# Mutating a minibinder against an ESAT-6-like protein

Target, an ESAT-6-like protein from Thermocrispum: MGGYKGEVADITNAHKNLMDVKADLDTAVNNLEAAMGEVLSQWQGTAANAFRQLMERVDEKGRSLNASLENLAVLLEKAGSTYQQMEEEGAGSFSGGSFSALDG

Starting binder, 92 residues: SSSRLKILIFFFMVLDIIALKQLASSRGGDDPERRERYKRRRERSMERALEYAERNGLDEAIVNELMAIAQGDDPDKAIKIVTKAALEYLDQ

Predicted starting complex, target first:
């Protein structure tokens, strides 16, 4: 389905899906950090280093996801503004034209 | 890709399950009530992880392998294996 409404629906769906994935990631990270906080004192250096690296990479990924969510929100805002402007111009045109004709 | 992120999330869910198994058996958690709470949390986490995998259509081979590792007898080794696998997966 092409067209402007189809593009807005696609961006809306992408934003929703990414929001859901980000929320799931945050929950999983929070649960893991709570459990791992108690375990890490028992780990040997290489395992602890690998886990620390994983958490650092996930923090980077989380920031990247937040940036993507922000970009999608901007795209939706622009699409919403364009759509409203087209409706306002159409409504103004119809109202002005029709009313003037009736007066004459 | 969002499908790669869902698998990464599953890795984290599996790590949580393994950590809770370690805590339930660990001398660091010597309180019997605390051990039972870790076991219950682990059971709920396993259920949530399997539901997540089904809901998101995750690769059954990955799910089965990770869940088998999570249910193994050596949680310390399992954490190390899964952490390294998650790092490798993230680098793709």
């Amino acid at each position: 389905m092409g067209g402007y409404k189809g593009e807005v629906a696609d961006i809306t769906n992408a934003h929703k899906n990414l929001m859901d994935v980000k929320a799931d990631l945050d929950t999983a990270v929070n649960n893991l950090e709570a459990a791992m906080g108690e375990v890490l004192s028992q780990w040997q250096g290489t395992a602890a280093n690998a886990f620390r690296q994983l958490m650092e990479r996930v923090d980077e990924k989380g920031r990247s996801l937040n940036a993507s969510l922000e970009n999608l929100a901007v795209l939706l805002e622009k699409a919403g503004s364009t759509y409203q402007q087209m409706e306002e111009e159409g409504a103004g045109s119809f109202s002005g034209g029709s009313f003037s004709a009736l007066d004459g | 890709s969002s499908s790669r992120l869902k698998i990464l999330i599953f890795f984290f869910m599996v790590l949580d399950i393994i950590a809770l198994k370690q805590l339930a058996s660990s001398r660091g958690g010597d309180d019997p009530e605390r051990r039972e709470r870790y076991k219950r949390r682990r059971e709920r986490s396993m259920e949530r992880a399997l539901e997540y995998a089904e809901r998101n259509g995750l690769d059954e081979a990955i799910v089965n392998e990770l869940m088998a590792i999570a249910q193994g007898d050596d949680p310390d080794k399992a954490i190390k294996i899964v952490t390294k696998a998650a790092l490798e997966y993230l680098d793709q």

The target site comprised two helical stretches and the intervening loop residue Trp43. It mixed nonpolar side chains, such as Val21, Leu32, Val39 and Leu54, with charged ones, such as Glu38, Arg57 and Lys61. The binder met it mainly through helices 1 and 4. All structures and binding effects below were predicted from computer models, not measured.

## Leucine 5 to aspartate

Binder Leu5 rested against target Val21, Lys61 and Leu65. The aspartate mutant performed about as well as the start in silico and was not kept. Asp5 gave up target Leu65 but formed a salt bridge with Lys61, perhaps an even trade.

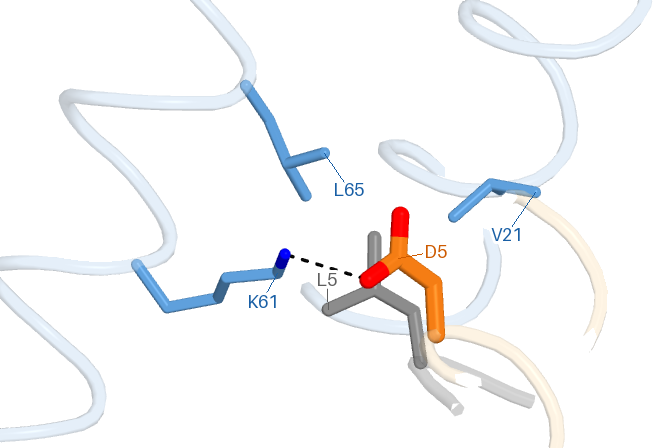
Leucine 5 (gray) to aspartate (orange), with target Val21, Lys61 and Leu65 in blue. These views use one predicted model apiece and draw its polar contacts as dashes; the text follows the consensus of the predictions, so the two can differ.

## Glycine 28 to asparagine

Binder Gly28 lay in a loop without lasting target contact. The mutant roughly matched the starting design, which remained the incumbent, or best so far. Asn28 also stayed off the target, probably explaining the indifference.

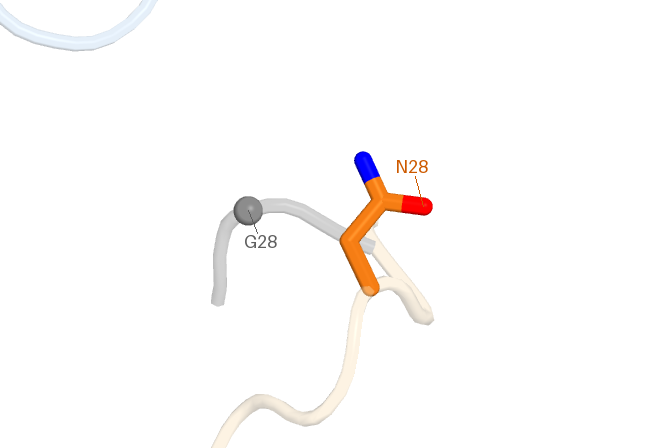
Glycine 28 to asparagine, with the old binder overlaid on the new pose and no target residue near enough to draw.

## Serine 2 to leucine, leucine 5 to aspartate, lysine 80 to leucine

In binder helix 1, Ser2 had no stable partner and Leu5 touched target Val21, Lys61 and Leu65; Lys80, in helix 4, met target Ala47. This mutant outperformed the incumbent in silico and replaced it. Leu2 reached target Asn17 and Val21, Asp5 paired with target Lys61, and Leu80 retained target Ala47. Since Asp5 alone had been neutral, the gain probably required one or both new leucines.

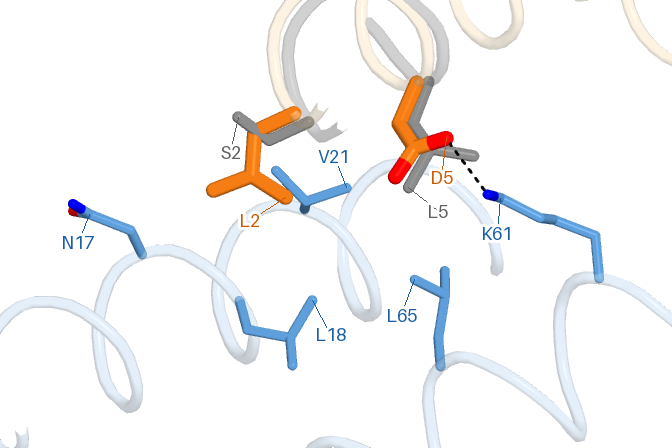
Serine 2 to leucine and leucine 5 to aspartate, near target Asn17, Val21 and Lys61.

## Serine 26 to glycine, leucine 87 to asparagine

Binder loop residue Ser26 grazed target Gln42, while Leu87 in helix 4 lay against target Gln53 and Leu54. The pair outperformed the incumbent in silico, and both were carried forward. Gly26 made no lasting contact, whereas Asn87 hydrogen-bonded to target Arg57. An amide plausibly suited that charged neighbor, though neither mutation was tried alone.

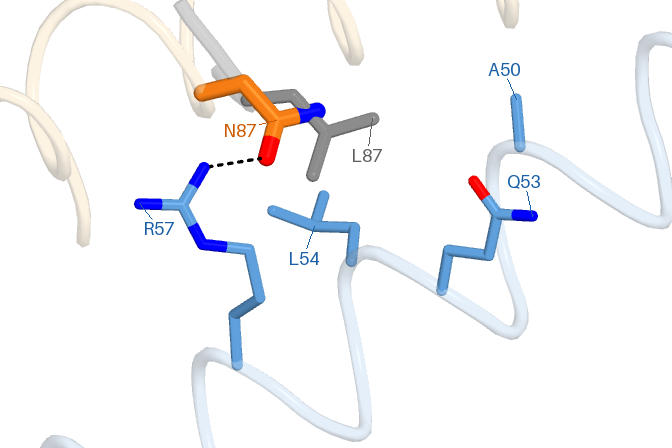
Leucine 87 to asparagine, beside target Gln53, Leu54 and Arg57.

## Arginine 27 to lysine, tyrosine 52 to isoleucine, asparagine 87 to histidine

Binder loop residue Arg27 touched target Val39 and hydrogen-bonded to Gln42. Tyr52, in binder helix 2, met target Asp24, and Asn87 bonded to target Arg57. In silico, the mutant underperformed. His87 still bonded to target Arg57, but Lys27 only brushed target Trp43 and Ile52 lost contact, so those two losses may have been responsible.

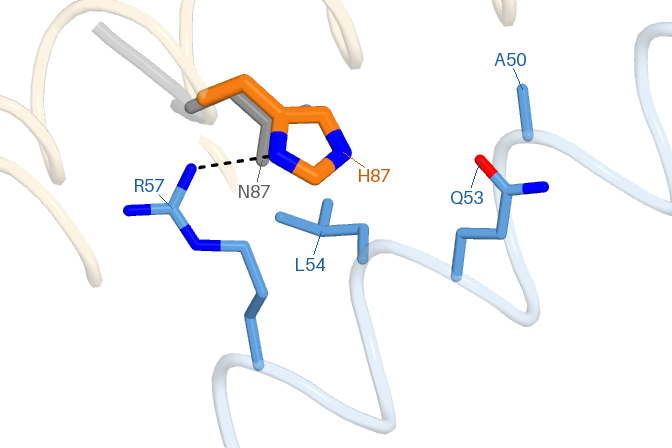
Asparagine 87 to histidine, beside target Leu54 and Arg57.

## Aspartate 16 to glutamine

Binder Asp16, in helix 1, sat against target Asn31 and Leu32. Glutamine underperformed the incumbent in silico. It kept both partners, although binder Ile9 lost target Val21. The added length or the missing charge may have mattered.

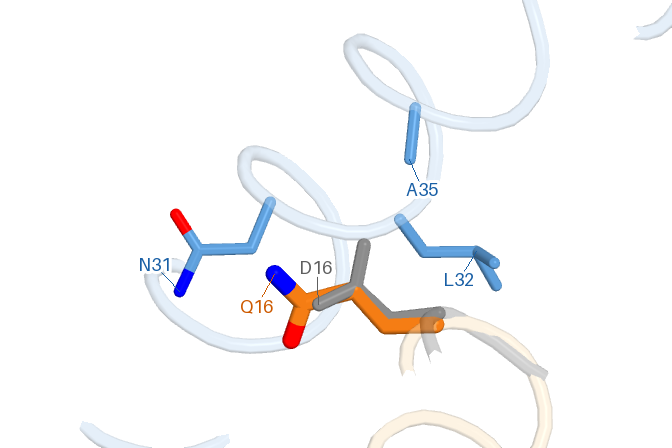
Aspartate 16 to glutamine, near target Asn31, Leu32 and Ala35.

## Threonine 83 to isoleucine

From binder helix 4, Thr83 contacted target Ala50 and Leu54. The mutation underperformed in silico, even though Ile83 held both and added target Phe51. The contacts did not explain the result.

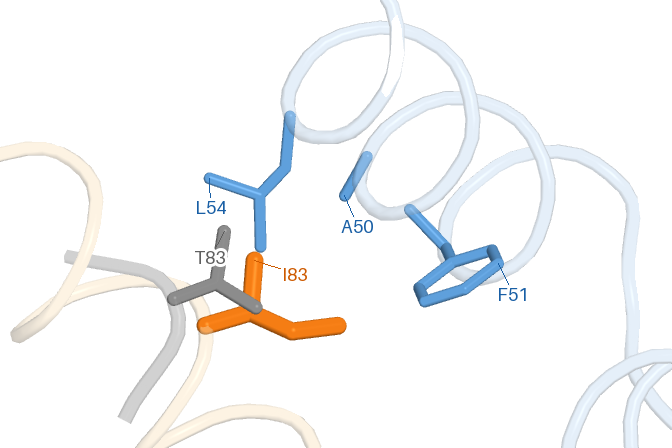
Threonine 83 to isoleucine, facing target Ala50, Phe51 and Leu54.

## Aspartate 16 to asparagine

Binder Asp16, next to target Asn31 and Leu32, became a neutral residue of similar size. This mutant underperformed in silico. Both contacts survived, while binder Gln22 lost target Val39. With both amides falling short, charge seemed more important than length, although Asp16 showed no salt bridge to the target.

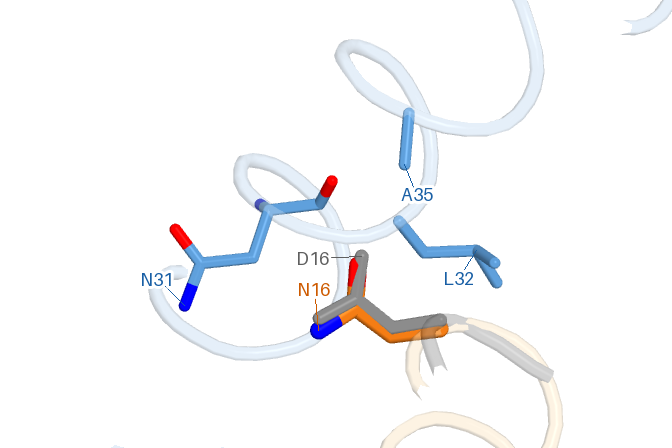
Aspartate 16 to asparagine, near target Asn31, Leu32 and Ala35.

## Isoleucine 9 to arginine, asparagine 87 to tryptophan

Binder Ile9, in helix 1, nestled among target Val21, Asp24 and Leu25, and Asn87 hydrogen-bonded to target Arg57. The mutant underperformed by a wide margin in silico. It could not be placed reliably, leaving its contacts unknown. Charge in a largely nonpolar patch, a bulky ring replacing an amide, or both could have been the cause.

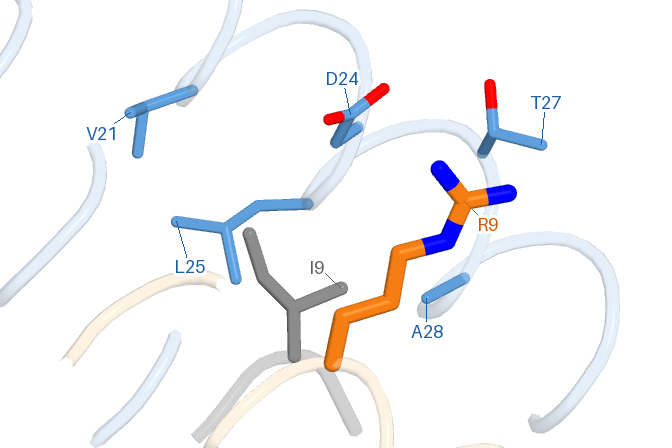
Isoleucine 9 to arginine, with target Val21, Asp24 and Leu25.

## Aspartate 16 to glycine, leucine 20 to glutamate, glutamine 22 to arginine

Along binder helix 1, Asp16 met target Asn31 and Leu32, Leu20 met target Ala35, and Gln22 met target Val39 and Trp43. Together the mutations greatly underperformed in silico. Arg22 gained a salt bridge to target Glu38, but Gly16 and Glu20 disengaged, and packing thinned elsewhere along the helix. Those losses probably outweighed the bridge, and glycine may also have destabilized the helix.

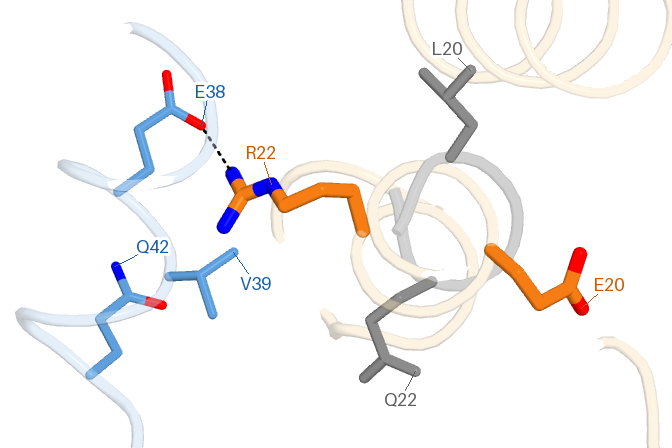
Leucine 20 to glutamate and glutamine 22 to arginine, with the old binder overlaid on the new pose, near target Glu38, Val39 and Gln42.

## Arginine 27 to tyrosine

Binder Arg27 leaned on target Val39 and Gln42, hydrogen-bonding to the latter. Tyrosine underperformed it in silico. The ring touched target Val39 and Trp43, and the bond to Gln42 now involved backbone. Arginine's long, flexible hydrogen-bond donor may have suited this spot better.

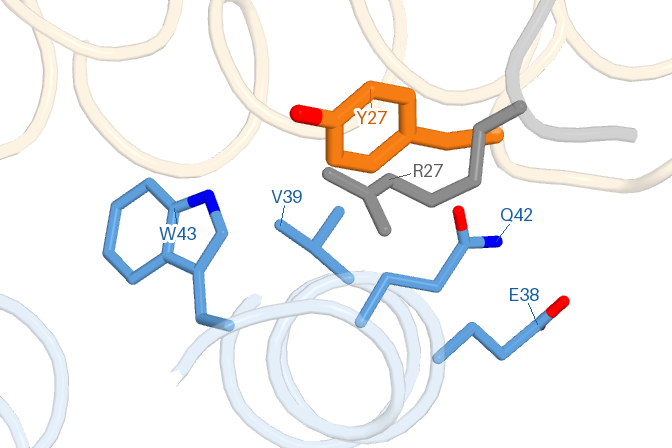
Arginine 27 to tyrosine, beside target Val39, Gln42 and Trp43.

## Leucine 15 to arginine, arginine 48 to aspartate

Binder Leu15, in helix 1, contacted target Leu32, while Arg48 in helix 2 skimmed target Asn31. In silico this mutant underperformed severely, and no dependable arrangement of the complex emerged. Forcing a charge against target Leu32 was a plausible cause, but the charge reversal at binder position 48 could have contributed.

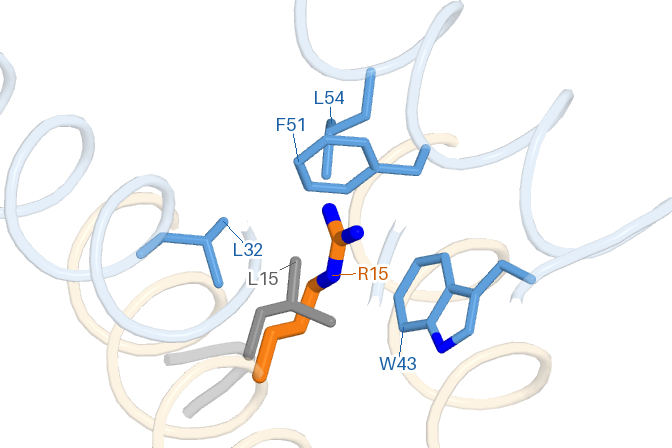
Leucine 15 to arginine, with target Leu32, Trp43, Phe51 and Leu54.

## Isoleucine 18 to phenylalanine, leucine 23 to valine

In binder helix 1, Ile18 scarcely reached target Trp43, whereas Leu23 spanned target Ala35, Glu38 and Val39. The mutant heavily underperformed the incumbent in silico. Phe18 found no stable partner, and Val23 only grazed target Ala35 and Val39. Valine is shorter and less suited to helices, a likely cost that could not be separated from the effect of Phe18.

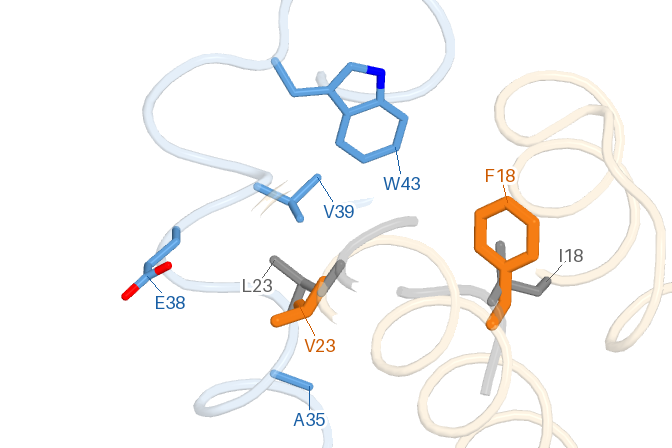
Isoleucine 18 to phenylalanine and leucine 23 to valine, near target Ala35, Glu38, Val39 and Trp43.

## Leucine 2 to methionine, arginine 27 to leucine

Binder Leu2 touched target Asn17 and Val21, and Arg27 engaged target Val39 and Gln42. The combination underperformed in silico. Met2 added target Leu18, while Leu27 kept its neighbors but lost the hydrogen bond. That loss was the likelier cause, consistent with the other Arg27 replacements.

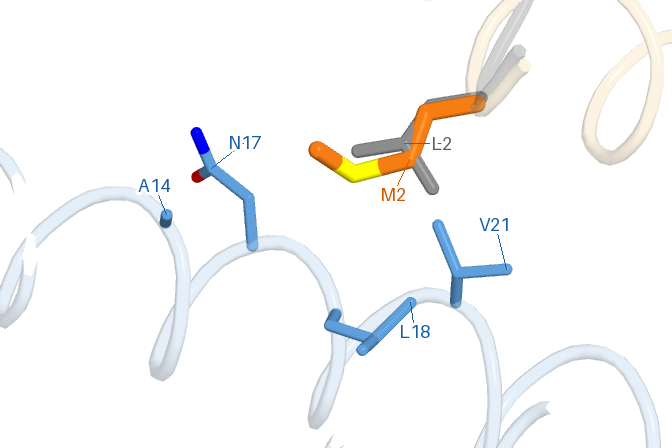
Leucine 2 to methionine, beside target Asn17, Leu18 and Val21.

## Proline 75 to phenylalanine, aspartate 76 to glutamate

In binder helix 4, Pro75 touched target Trp43; Asp76 hydrogen-bonded to that tryptophan and met target Ala47. The mutant ran about level with the incumbent in silico and was not adopted. Phe75 added target Met36 and Val39, and Glu76 preserved the bond. The broader contact brought no evident benefit.

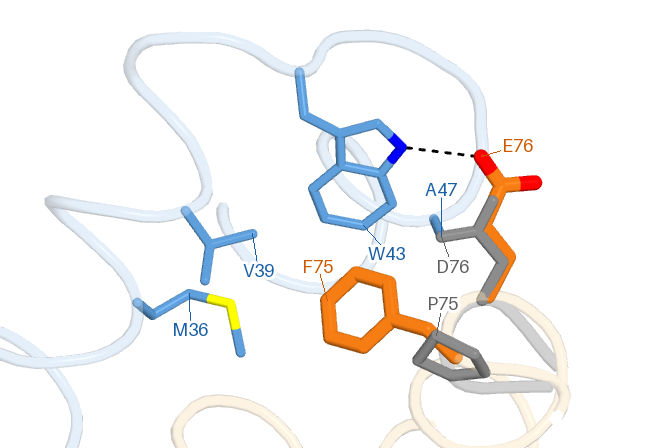
Proline 75 to phenylalanine and aspartate 76 to glutamate, near target Met36, Val39, Trp43 and Ala47.

## Aspartate 76 to glutamate

Binder Asp76, partner to target Trp43 and Ala47, was next mutated alone. Performance in silico was essentially unchanged, and the incumbent stayed. Glu76 lay against target Trp43 without the hydrogen bond, suggesting that the bond was replaceable.

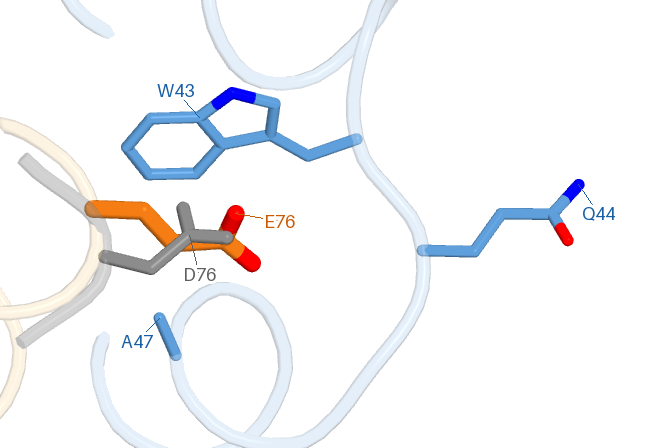
Aspartate 76 to glutamate, beside target Trp43, Gln44 and Ala47.

## Glutamine 22 to leucine, leucine 90 to glutamate

Binder Gln22 contacted target Val39 and Trp43, and Leu90 in helix 4 lay along target Arg57 and Lys61. The mutant underperformed in silico. Leu22 retained only target Val39, and Glu90 only target Arg57, without a salt bridge. Binder Asn87 shifted its hydrogen bond from target Arg57 to the backbone of target Ala50. Either mutation's lost packing, or that shift, may have been costly.

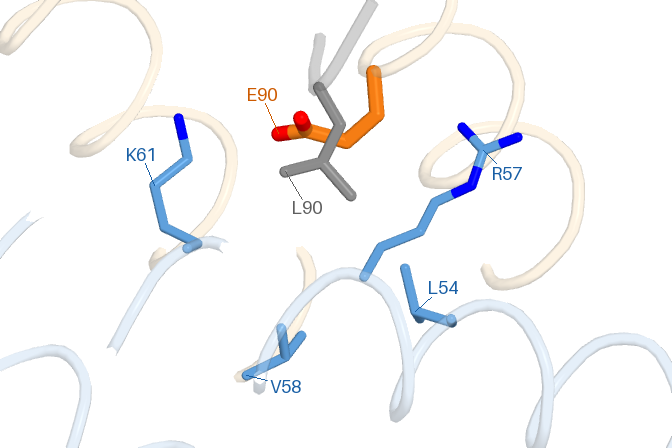
Leucine 90 to glutamate, near target Leu54, Arg57 and Lys61.

## Aspartate 91 to glutamine

Binder Asp91, in helix 4, formed a salt bridge with target Arg57. The neutral replacement underperformed in silico. Gln91 still touched the arginine but could not pair charges with it, which likely explained the decline.

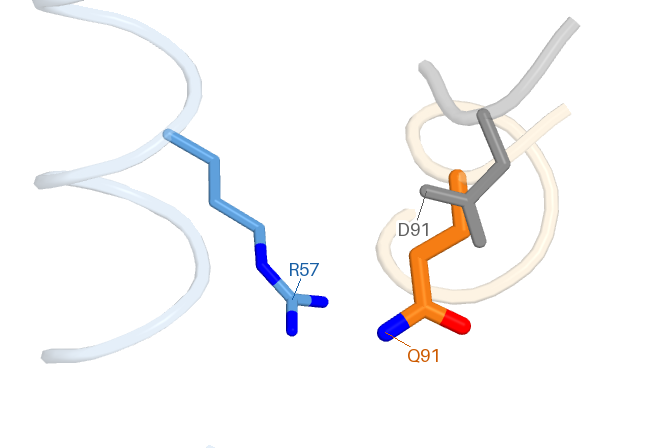
Aspartate 91 to glutamine, beside target Arg57.

## Phenylalanine 12 to leucine

From binder helix 1, Phe12 reached target Leu25, Val29, Leu32, Leu54 and Val58. Leucine outperformed it in silico, and the mutant became the incumbent. Leu12 kept target Leu32 and Val58 and gained Ala28, while binder Asp5 added packing against target Lys61. Despite touching less, the smaller side chain may have let the helices settle together more comfortably.

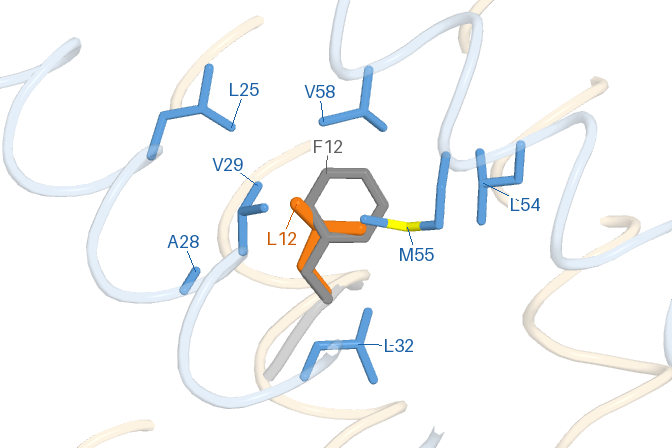
Phenylalanine 12 to leucine, among target Leu25, Ala28, Leu32, Leu54 and Val58.

## The final design

The best design overall: SLSRDKILIFFLMVLDIIALKQLASGRGGDDPERRERYKRRRERSMERALEYAERNGLDEAIVNELMAIAQGDDPDKAILIVTKAANEYLDQ

It carried serine 2 to leucine, leucine 5 to aspartate, phenylalanine 12 to leucine, serine 26 to glycine, lysine 80 to leucine and leucine 87 to asparagine. It far outperformed the start in silico, with a confidently predicted interface.

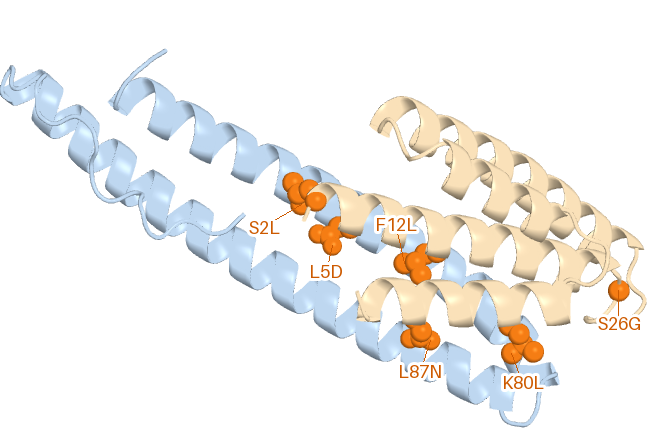
The final complex, with the target pale blue, the binder pale orange and side chains that differ from the start as orange spheres.

## What this target wants from a binder

The predictions favored an aliphatic face on binder helix 1: Leu2 and Ile9 at target Val21, Leu12 and Leu15 at target Leu32, and Leu20 and Leu23 at target Ala35. Among these, only the preference for leucine over phenylalanine at position 12 was isolated.

Around that face, they favored particular polar residues. Single mutations supported binder Asp16 beside target Asn31, Arg27 at target Gln42, Thr83 against target Ala50 and Leu54, and Asp91 paired with target Arg57. Binder Asn87, also bonded to that arginine, was supported only in combination, while positions 5, 28, 75 and 76 tolerated the changes tried.

The predictions disfavored neutralizing binder Asp16 or Asp91 and, on evidence from combined mutations, shortening Leu23 or putting charges at positions 9, 15, 20 or 90. They gave no consistent reward for extra contact alone.